# Mutating an antibody Fv against a DUF4258 domain-containing protein

The target was a DUF4258 domain-containing protein: MRIQSNLKPRDYTEKEVCRIINPKQRDLYIKHRVFPIDMYPSVTDDGKDIIVYIFLIEETKELFLQWLNHTLE

The starting binder was an antibody Fv: VH: QVQLQQSGAELVKPGASVKLSCKASGYTYTDILMHWVKQRPGQGLEWIGEIYLGLDITNYNQIFEGKATLTVDKSSTTAYLQLSSLTSEDSAVYYCAREDLINGAMKYWGQGTSVTVSS VL: DIVMTQSPSSLTVTAGEKVTMTCKSSQSLYSSQEGENLLTWYQQIPGQPPKLLIYWASNRDSGVPDRFTGSGSGTDFTLTISSVQAEDLAVYYCQNLTTPPYTFGVGTKLELK

Predicted complex (target, then binder):
């Protein structure tokens, strides 16, 4: 039996996406059933290894406004 | 290494407008918050507002609504603060500050831009 | 708006003394979104921009000496300098990062004798 993936990767332009590196923000987006379309390794300003998660702006706009205002739960 | 380079000092007349710039370098990631902070001579810090560089989304302290306008040029990683209808109360140092990627605190600060409004 | 009340307004101490200053907010700074108290402390040396010291009430930013300790939760927060050094001459600000507008306290000025 095959399990349907929640991930729908696709090609994108920089204008279509936001790059999320905050793990709490990412987890809250996923809790609301919004999933990244891409991810890649990177480093912070201080040289710490991180993963960048690429989300579609059209799918995250309302969640981002809640995140910015500290009301996303 | 992240650096925020602010534009030079401004001497301006009452009633005019001024546009201050804050160029980020050493890191090209633009999906992040830039804050602006005012400090009058010998006074404390006032939060003006924030702009999300990736989407040009702003939040303002209500006391600066109508006074301050935050914008961004994403291609040059430069944030702008425009101050309108200047009065002597606007004479201050204006800082830009970028949030830390994880904790959101204002970690990286520009050197500040002095604005002097004189008749 | 959240009002941030810092006390005392100024302190004069000798090098090596322990210093404690407080910051009280008019509302809780606990954020369920982040799971932290979003109270931040900054040091501003005269003629310089502010420098981040403490985030999330008690976490030192990288490079901040361990003589700086933040504590507290909810509405009551404390910054302690265990043994004041000459370079600690500055104004110390607390800031609410839980609810916009992100208001600062008026500052506590630390002076050395």
């Amino acid at each position: 039996m095959r399990i349907q993936s929640n991930l729908k990767p696709r090609d994108y332009t920089e204008k279509e996406v936001c790059r999320i590196i905050n793990p709490k923000q990412r987890d809250l987006y996923i809790k609301h059933r919004v999933f990244p379309i891409d991810m890649y390794p990177s480093v912070t300003d201080d040289g710490k290894d991180i993963i960048v998660y690429i989300f579609l702006i059209e799918e995250t706009k309302e969640l981002f406004l809640q995140w910015l205002n500290h009301t996303l739960e | 290494q992240v650096q925020l380079q602010q534009s030079g000092a401004e001497l301006v007349k009452p009633g005019a407008s001024v546009k201050l710039s804050c160029k980020a370098s050493g890191y090209t990631y633009t999906d992040i918050l830039m804050h602006w902070v005012k400090q009058r001579p010998g006074q404390g810090l006032e939060w003006i507002g924030e702009i999300y560089l990736g989407l040009d989304i702003t939040n303002y302290n209500q006391i600066f609504e109508g006074k301050a306008t935050l914008t961004v040029d994403k291609s040059s990683t430069t944030a702008y603060l425009q101050l309108s209808s200047l009065t002597s109360e606007d004479s201050a140092v204006y800082y830009c500050a970028r949030e830390d990627l994880i904790n959101g605190a204002m970690k990286y600060w520009g050197q500040g831009t002095s604005v002097t409004v004189s008749s | 708006d959240i009002v941030m009340t810092q006390s005392p307004s100024s302190l004069t101490v000798t090098a090596g003394e322990k210093v404690t200053m407080t910051c009280k907010s008019s509302q809780s700074l606990y954020s369920s979104q982040e799971g932290e108290n979003l109270l931040t402390w900054y040091q501003q040396i005269p003629g310089q921009p502010p420098k981040l010291l403490i985030y999330w009430a008690s976490n030192r930013d990288s490079g901040v000496p361990d003589r700086f300790t933040g504590s507290g939760s909810g509405t009551d927060f404390t910054l302690t300098i265990s043994s004041v050094q000459a370079e600690d001459l500055a104004v110390y600000y607390c800031q609410n990062l839980t609810t916009p507008p992100y208001t600062f306290g008026v500052g506590t000025k630390l002076e050395l004798k």

The site spanned strand residues around Arg19, loops carrying Ile21, Asn22, Asp45 and Asp46, and a helix running from Phe64 into the loop at His70. The heavy chain (HC) covered most of it, while the light chain (LC) met the region around His70. Residues without an HC or LC label belong to the target, and numbering is sequential along each chain.

Every structure and binding outcome here came from prediction, with nothing measured. Each trial mutated the best design so far, called the template, and was compared with it.

## Trial 1: LC Gln33Tyr

LC Gln33Tyr was predicted to be strongly deleterious. In CDR-L1, the glutamine had hydrogen-bonded to the backbone of Trp67, Thr71 and Leu72 while resting against Trp67, His70 and Leu72. The mutant could not be placed reliably, so its contacts were unknown, but a bulky ring probably could not do the amide's job.

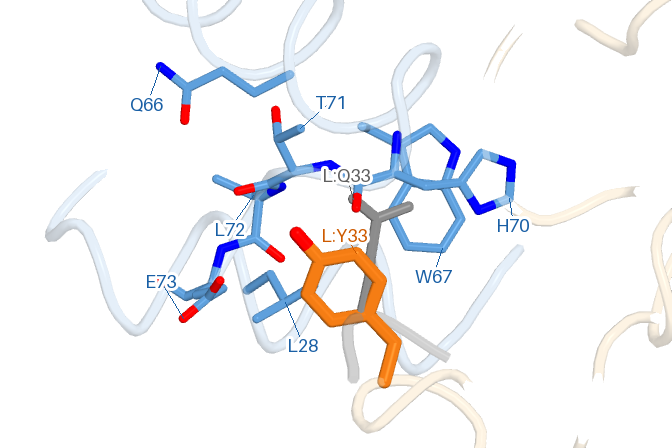
LC Gln33Tyr near Trp67, His70, Thr71 and Leu72, with the old side chain in gray, the new one in orange and target residues in blue. These views use one predicted model apiece and draw its polar contacts as dashes; the description keeps to bonds found in a majority of the models.

## Trial 2: HC Glu50Asp and HC Leu55Lys

The calculation disfavored HC Glu50Asp with HC Leu55Lys, both in CDR-H2. Shortening the acid removed a glancing contact with Leu68, while the lysine lay against Ile57 as the leucine had. HC Tyr52 reached Leu68, but the HC Asn59 hydrogen bond to Asn69 disappeared, along with contacts at Cys18 and Asp45. Either mutation could have been responsible.

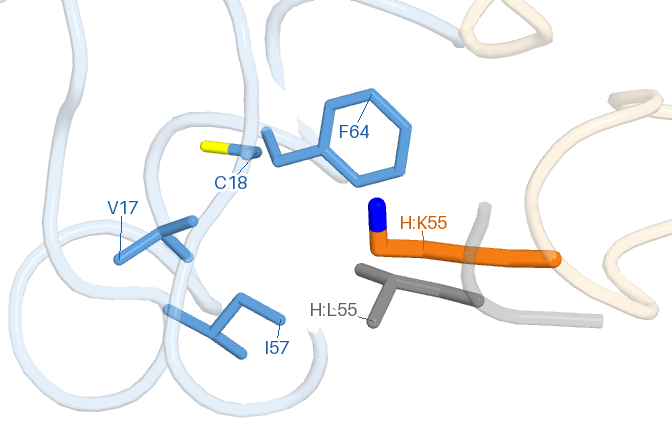
HC Leu55Lys beside Ile57 and Phe64.

## Trial 3: HC Tyr29Gln

HC Tyr29Gln was predicted to be neutral. This CDR-H1 position exchanged ring contact with Arg19 for a hydrogen bond to Ser42. Nearby, the HC Thr28 backbone bonded to Asp45, while HC Tyr27 left Asp45 and HC Asp31 left Cys18. Gains and losses apparently balanced, and the template kept its tyrosine.

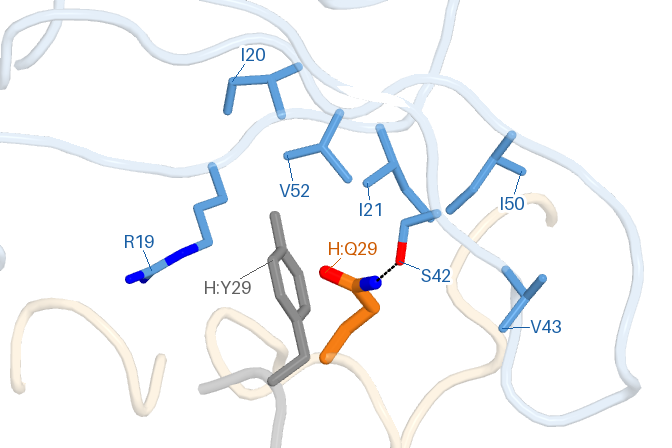
HC Tyr29Gln with Arg19 and Ser42.

## Trial 4: HC Asp31Asn and HC Leu33Arg

Together, HC Asp31Asn and HC Leu33Arg were computed to be unfavorable. The aspartate had bound Arg19 through a salt bridge and a hydrogen bond to its backbone, and the leucine had touched Leu68. The mutant's placement was too uncertain to interpret. Removing a complementary charge and putting a charge against a hydrophobic residue were both plausible costs.

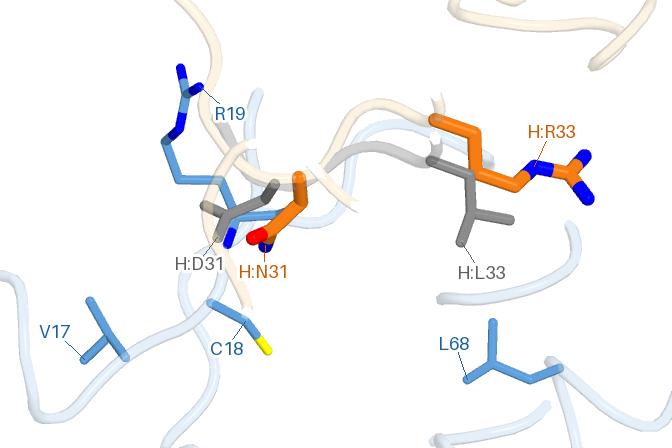
HC Asp31Asn and HC Leu33Arg with Cys18, Arg19 and Leu68.

## Trial 5: HC Ile102Leu and LC Thr99Ala

With HC Ile102Leu and LC Thr99Ala, the modelled interface improved. The CDR-H3 isoleucine had offered only a hydrogen bond from its backbone to Asn22. Leucine, which branches farther from the backbone, kept that bond and nestled against Ile21, Thr44 and Lys48. LC position 99 made no lasting contact in either form, and LC Glu34 lost its hydrogen bond to His70.

The leucine's fit seemed the likelier explanation, though neither mutation was tested alone. Both entered the template.

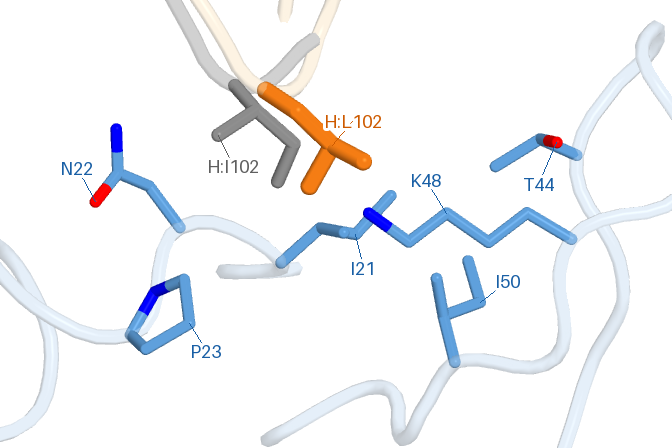
HC Ile102Leu among Ile21, Asn22, Thr44 and Lys48.

## Trial 6: HC Leu101Gln

HC Leu101Gln was predicted to strengthen binding. The leucine had touched only Ile21. Glutamine preserved that contact, reached Thr44 and hydrogen-bonded to the backbone of Asp45. A slender side chain with a polar tip seemed to suit this boundary between hydrophobic surface and loop backbone, and the mutation was carried forward.

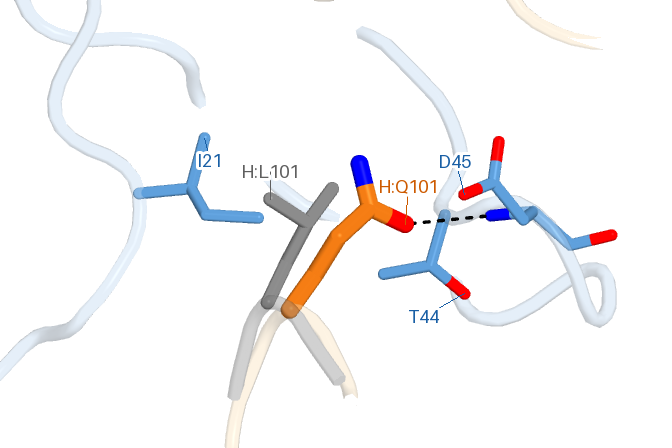
HC Leu101Gln with Ile21, Thr44 and Asp45.

## Trial 7: HC Asp31Glu

HC Asp31Glu left the modelled interface about as good as before. The longer acid reproduced the contact with Cys18 and the salt bridge and hydrogen bond with Arg19, suggesting that either length would serve. New contacts from HC Tyr29 to Ser42 and Val52, and from HC Gln101 to Asp45, brought no clear advantage. Aspartate stayed.

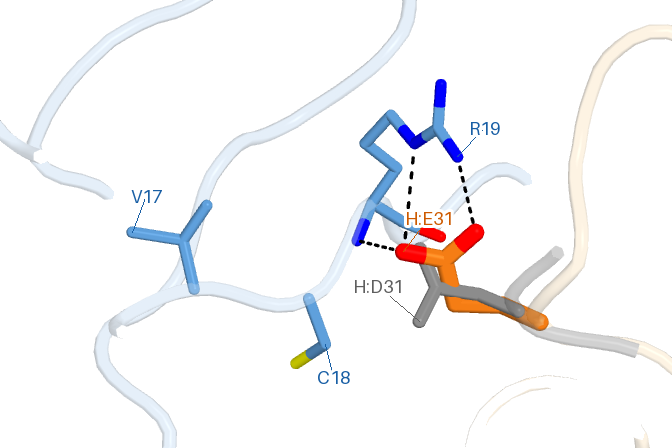
HC Asp31Glu facing Cys18 and Arg19.

## Trial 8: LC Gly35Glu

The calculation was indifferent to LC Gly35Glu. Where the CDR-L1 glycine had only grazed Lys24, glutamate lay alongside it and formed a salt bridge. Hydrogen bonds also returned from HC Asn59 to Asn69 and from LC Glu34 to His70. The cost of stripping water from the charges may have offset these gains, and the template was unchanged.

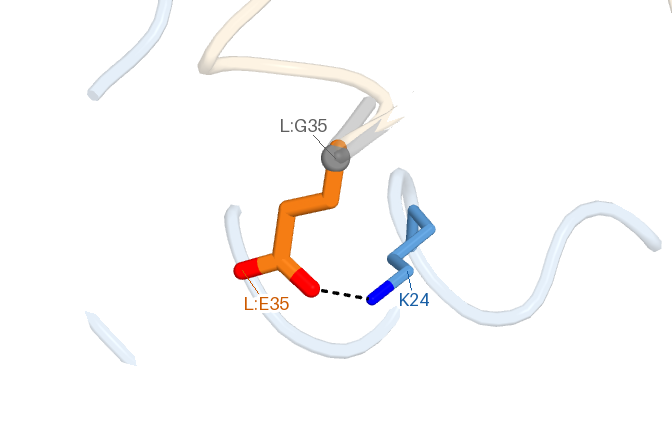
LC Gly35Glu next to Lys24.

## Trial 9: HC Arg98Tyr

HC Arg98Tyr was computed to be neutral. The arginine's salt bridge to Asp45 vanished, and tyrosine found no stable partner. However, HC Tyr29 shifted from Arg19 to Thr44 and Ile50, and HC Asp100 no longer sat close to the like charge of Asp46. These adjustments may have compensated. The template retained arginine.

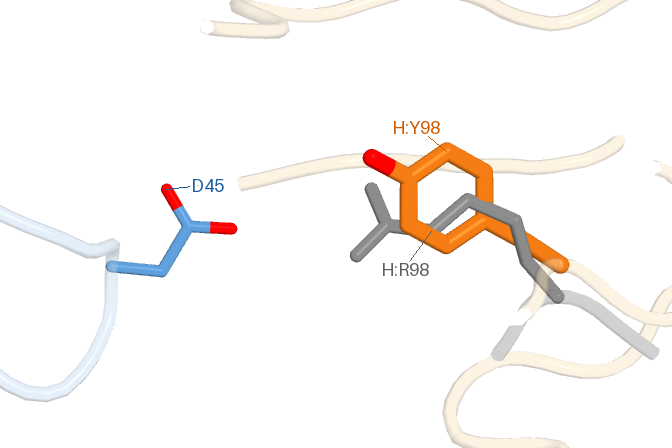
HC Arg98Tyr near Asp45.

## Trial 10: HC Gln101Tyr

The modelled interface deteriorated with HC Gln101Tyr. Tyrosine still touched Ile21 and Thr44, and its backbone bonded to Asn22, but the hydrogen bond to the Asp45 backbone was gone. HC Tyr29 also lost Arg19, and HC Ile57 lost Leu65. Since leucine and tyrosine both trailed glutamine, the amide's bond probably mattered more than hydrophobic bulk.

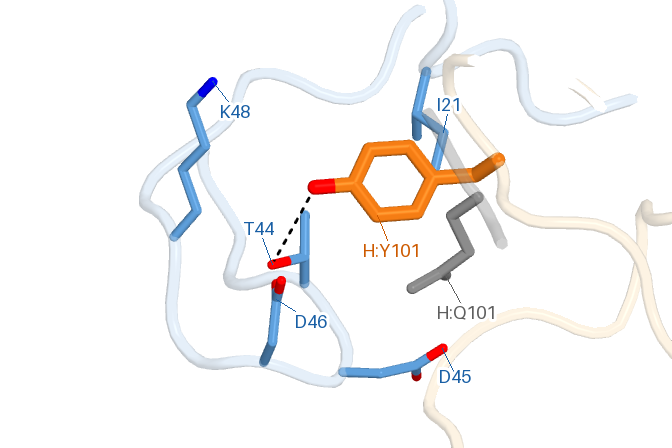
HC Gln101Tyr with Ile21, Thr44 and Asp45.

## Trial 11: HC Leu102Glu

HC Leu102Glu was predicted to weaken binding. In the template, leucine lay among Ile21, Thr44, Lys48 and Ile50. Glutamate formed a salt bridge with Lys48 but abandoned the others, and the backbone bond to Asn22 was lost. Even with a lysine at its edge, this patch appeared to prefer a well-fitting nonpolar group.

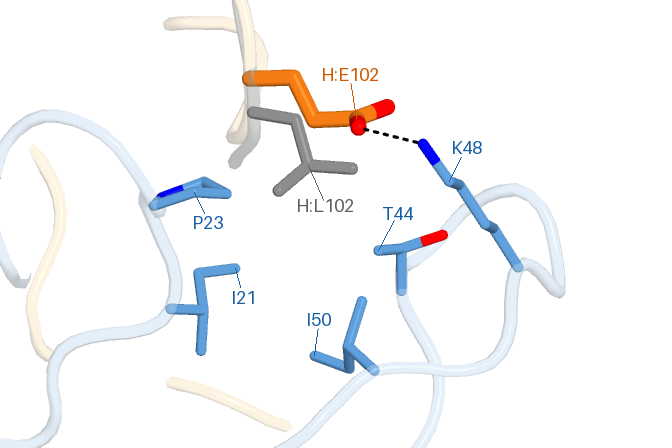
HC Leu102Glu among Ile21, Thr44, Lys48 and Ile50.

## Trial 12: LC Gln33Ile

LC Gln33Ile was disfavored by the calculation. Isoleucine stayed against Trp67 and bonded to Lys24 through its backbone, but its hydrocarbon side chain could not replace glutamine's hydrogen bonds to Trp67, Thr71 and Leu72. That loss was the likely cost, perhaps compounded by HC Leu102 letting go of Asn22 and Ile50.

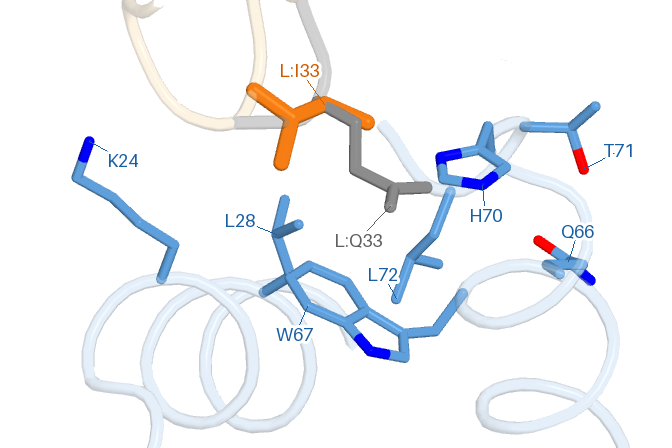
LC Gln33Ile with Lys24, Trp67, Thr71 and Leu72.

## Trial 13: LC Gln33Asn and LC Pro100Tyr

Combining LC Gln33Asn with LC Pro100Tyr was predicted to be deleterious. The shorter amide still touched His70 and bonded to the Leu72 backbone, but lost the bonds to Trp67 and Thr71. In CDR-L3, proline had skimmed Asn69 and His70; tyrosine bonded to the Leu68 backbone, while neighboring LC Tyr102 no longer rested on His70. Asparagine may have been too short, although the pairing left the cause open.

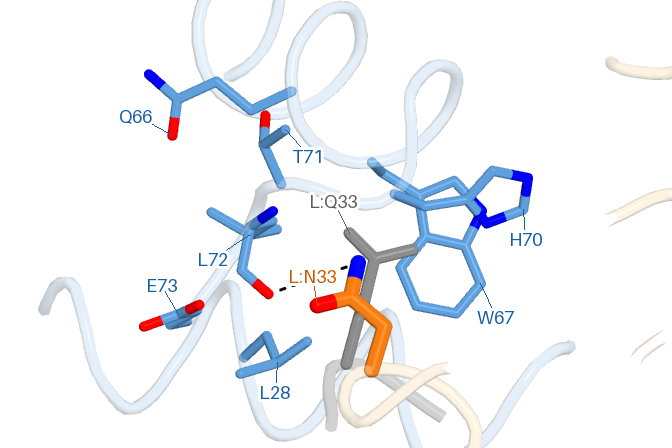
LC Gln33Asn with Trp67, His70, Thr71 and Leu72.

## Trial 14: HC Tyr29Asp and HC Leu55Val

HC Tyr29Asp plus HC Leu55Val was computed to be unfavorable. Aspartate replaced the tyrosine's contact and hydrogen bond at Arg19 with a salt bridge, and bonded to Tyr40 and Ser42. Valine kept the Ile57 contact and added Phe64, while HC Leu102 slipped off Ile50. These mostly promising contacts did not explain the result.

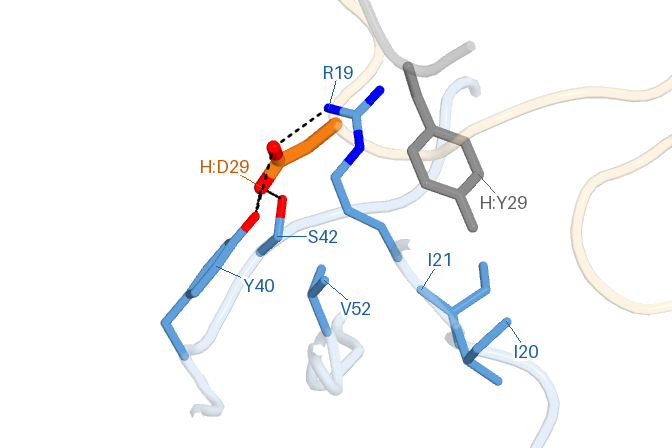
HC Tyr29Asp with Arg19, Tyr40 and Ser42.

## Trial 15: HC Gly54Lys

HC Gly54Lys was predicted to be beneficial. The CDR-H2 glycine had made no persistent contact. Lysine reached across to form a salt bridge with Glu14 and hydrogen bonds to the backbone of Glu14 and Val17. These apparently outweighed its proximity to the positive Arg19, and that of HC Asp31 to the negative Glu14. This design became the template.

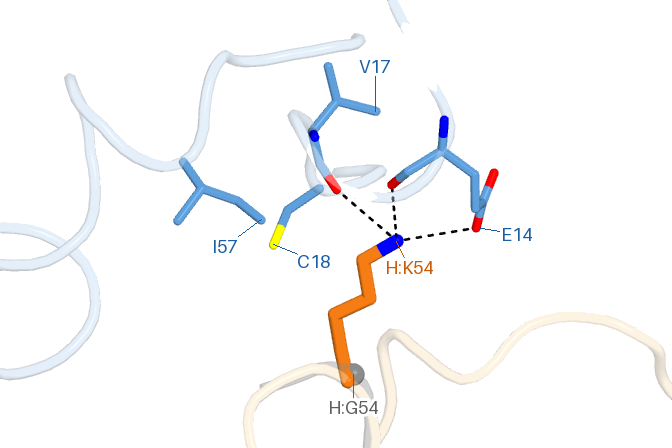
HC Gly54Lys with Glu14 and Val17.

## Trial 16: HC Asp31Glu

On the new template, HC Asp31Glu was predicted to be neutral. Glutamate preserved the contacts with Cys18 and Arg19 and escaped the nearby charge of Glu14. However, HC Lys54 lost its salt bridge, and the LC Thr98 backbone lost a hydrogen bond to His70. The effects may have cancelled, and the mutation was not kept.

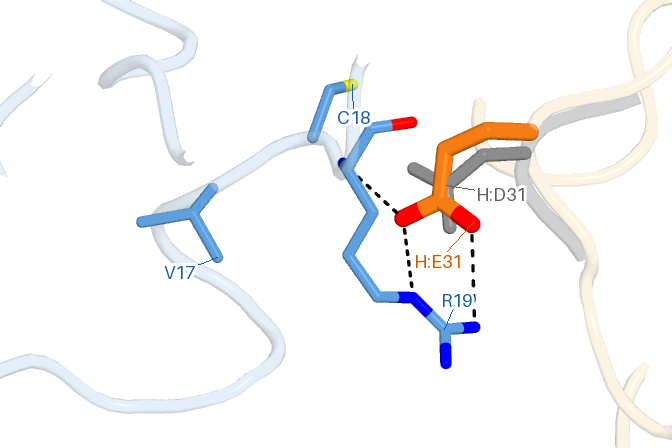
HC Asp31Glu beside Val17, Cys18 and Arg19.

## The resulting design

The best design came from trial 15: VH: QVQLQQSGAELVKPGASVKLSCKASGYTYTDILMHWVKQRPGQGLEWIGEIYLKLDITNYNQIFEGKATLTVDKSSTTAYLQLSSLTSEDSAVYYCAREDQLNGAMKYWGQGTSVTVSS VL: DIVMTQSPSSLTVTAGEKVTMTCKSSQSLYSSQEGENLLTWYQQIPGQPPKLLIYWASNRDSGVPDRFTGSGSGTDFTLTISSVQAEDLAVYYCQNLTAPPYTFGVGTKLELK

It carried HC Gly54Lys, HC Leu101Gln, HC Ile102Leu and LC Thr99Ala. The calculation favored it over the start by a large margin and modelled its interface with confidence.

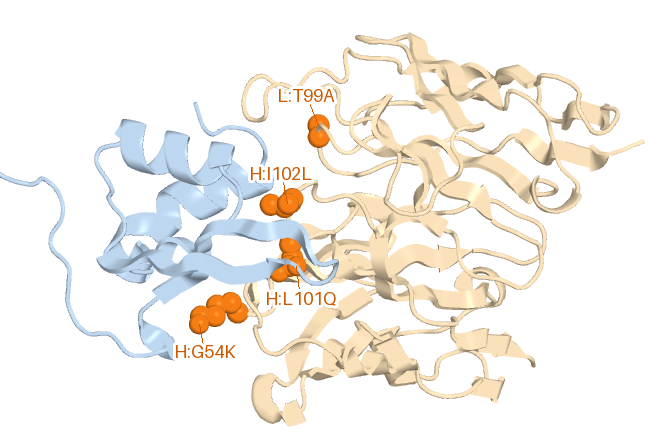
The final complex, with the target in pale blue, the binder in pale orange and side chains that differ from the start as orange spheres.

## What this target wants from a binder

Above all, the predictions favored side chains that reached the target's backbone: glutamine at LC 33 for Trp67, Thr71 and Leu72, glutamine at HC 101 for Asp45, and lysine at HC 54 for Glu14 and Val17. They also favored leucine at HC 102 against Ile21, Thr44 and Ile50, and accepted either acid at HC 31 opposite Arg19. HC Leu33, HC Tyr52 and HC Ile57 covered the hydrophobic helix face at Phe64, Leu65 and Leu68, though none was tested alone.

The calculations argued against aromatic or aliphatic replacements for those glutamines, and against an acid at HC 102. Salt bridges alone were a poor guide: adding one at Lys24 or removing one at Asp45 made little predicted difference, and gaining one at Lys48 did not make up for lost hydrophobic contact.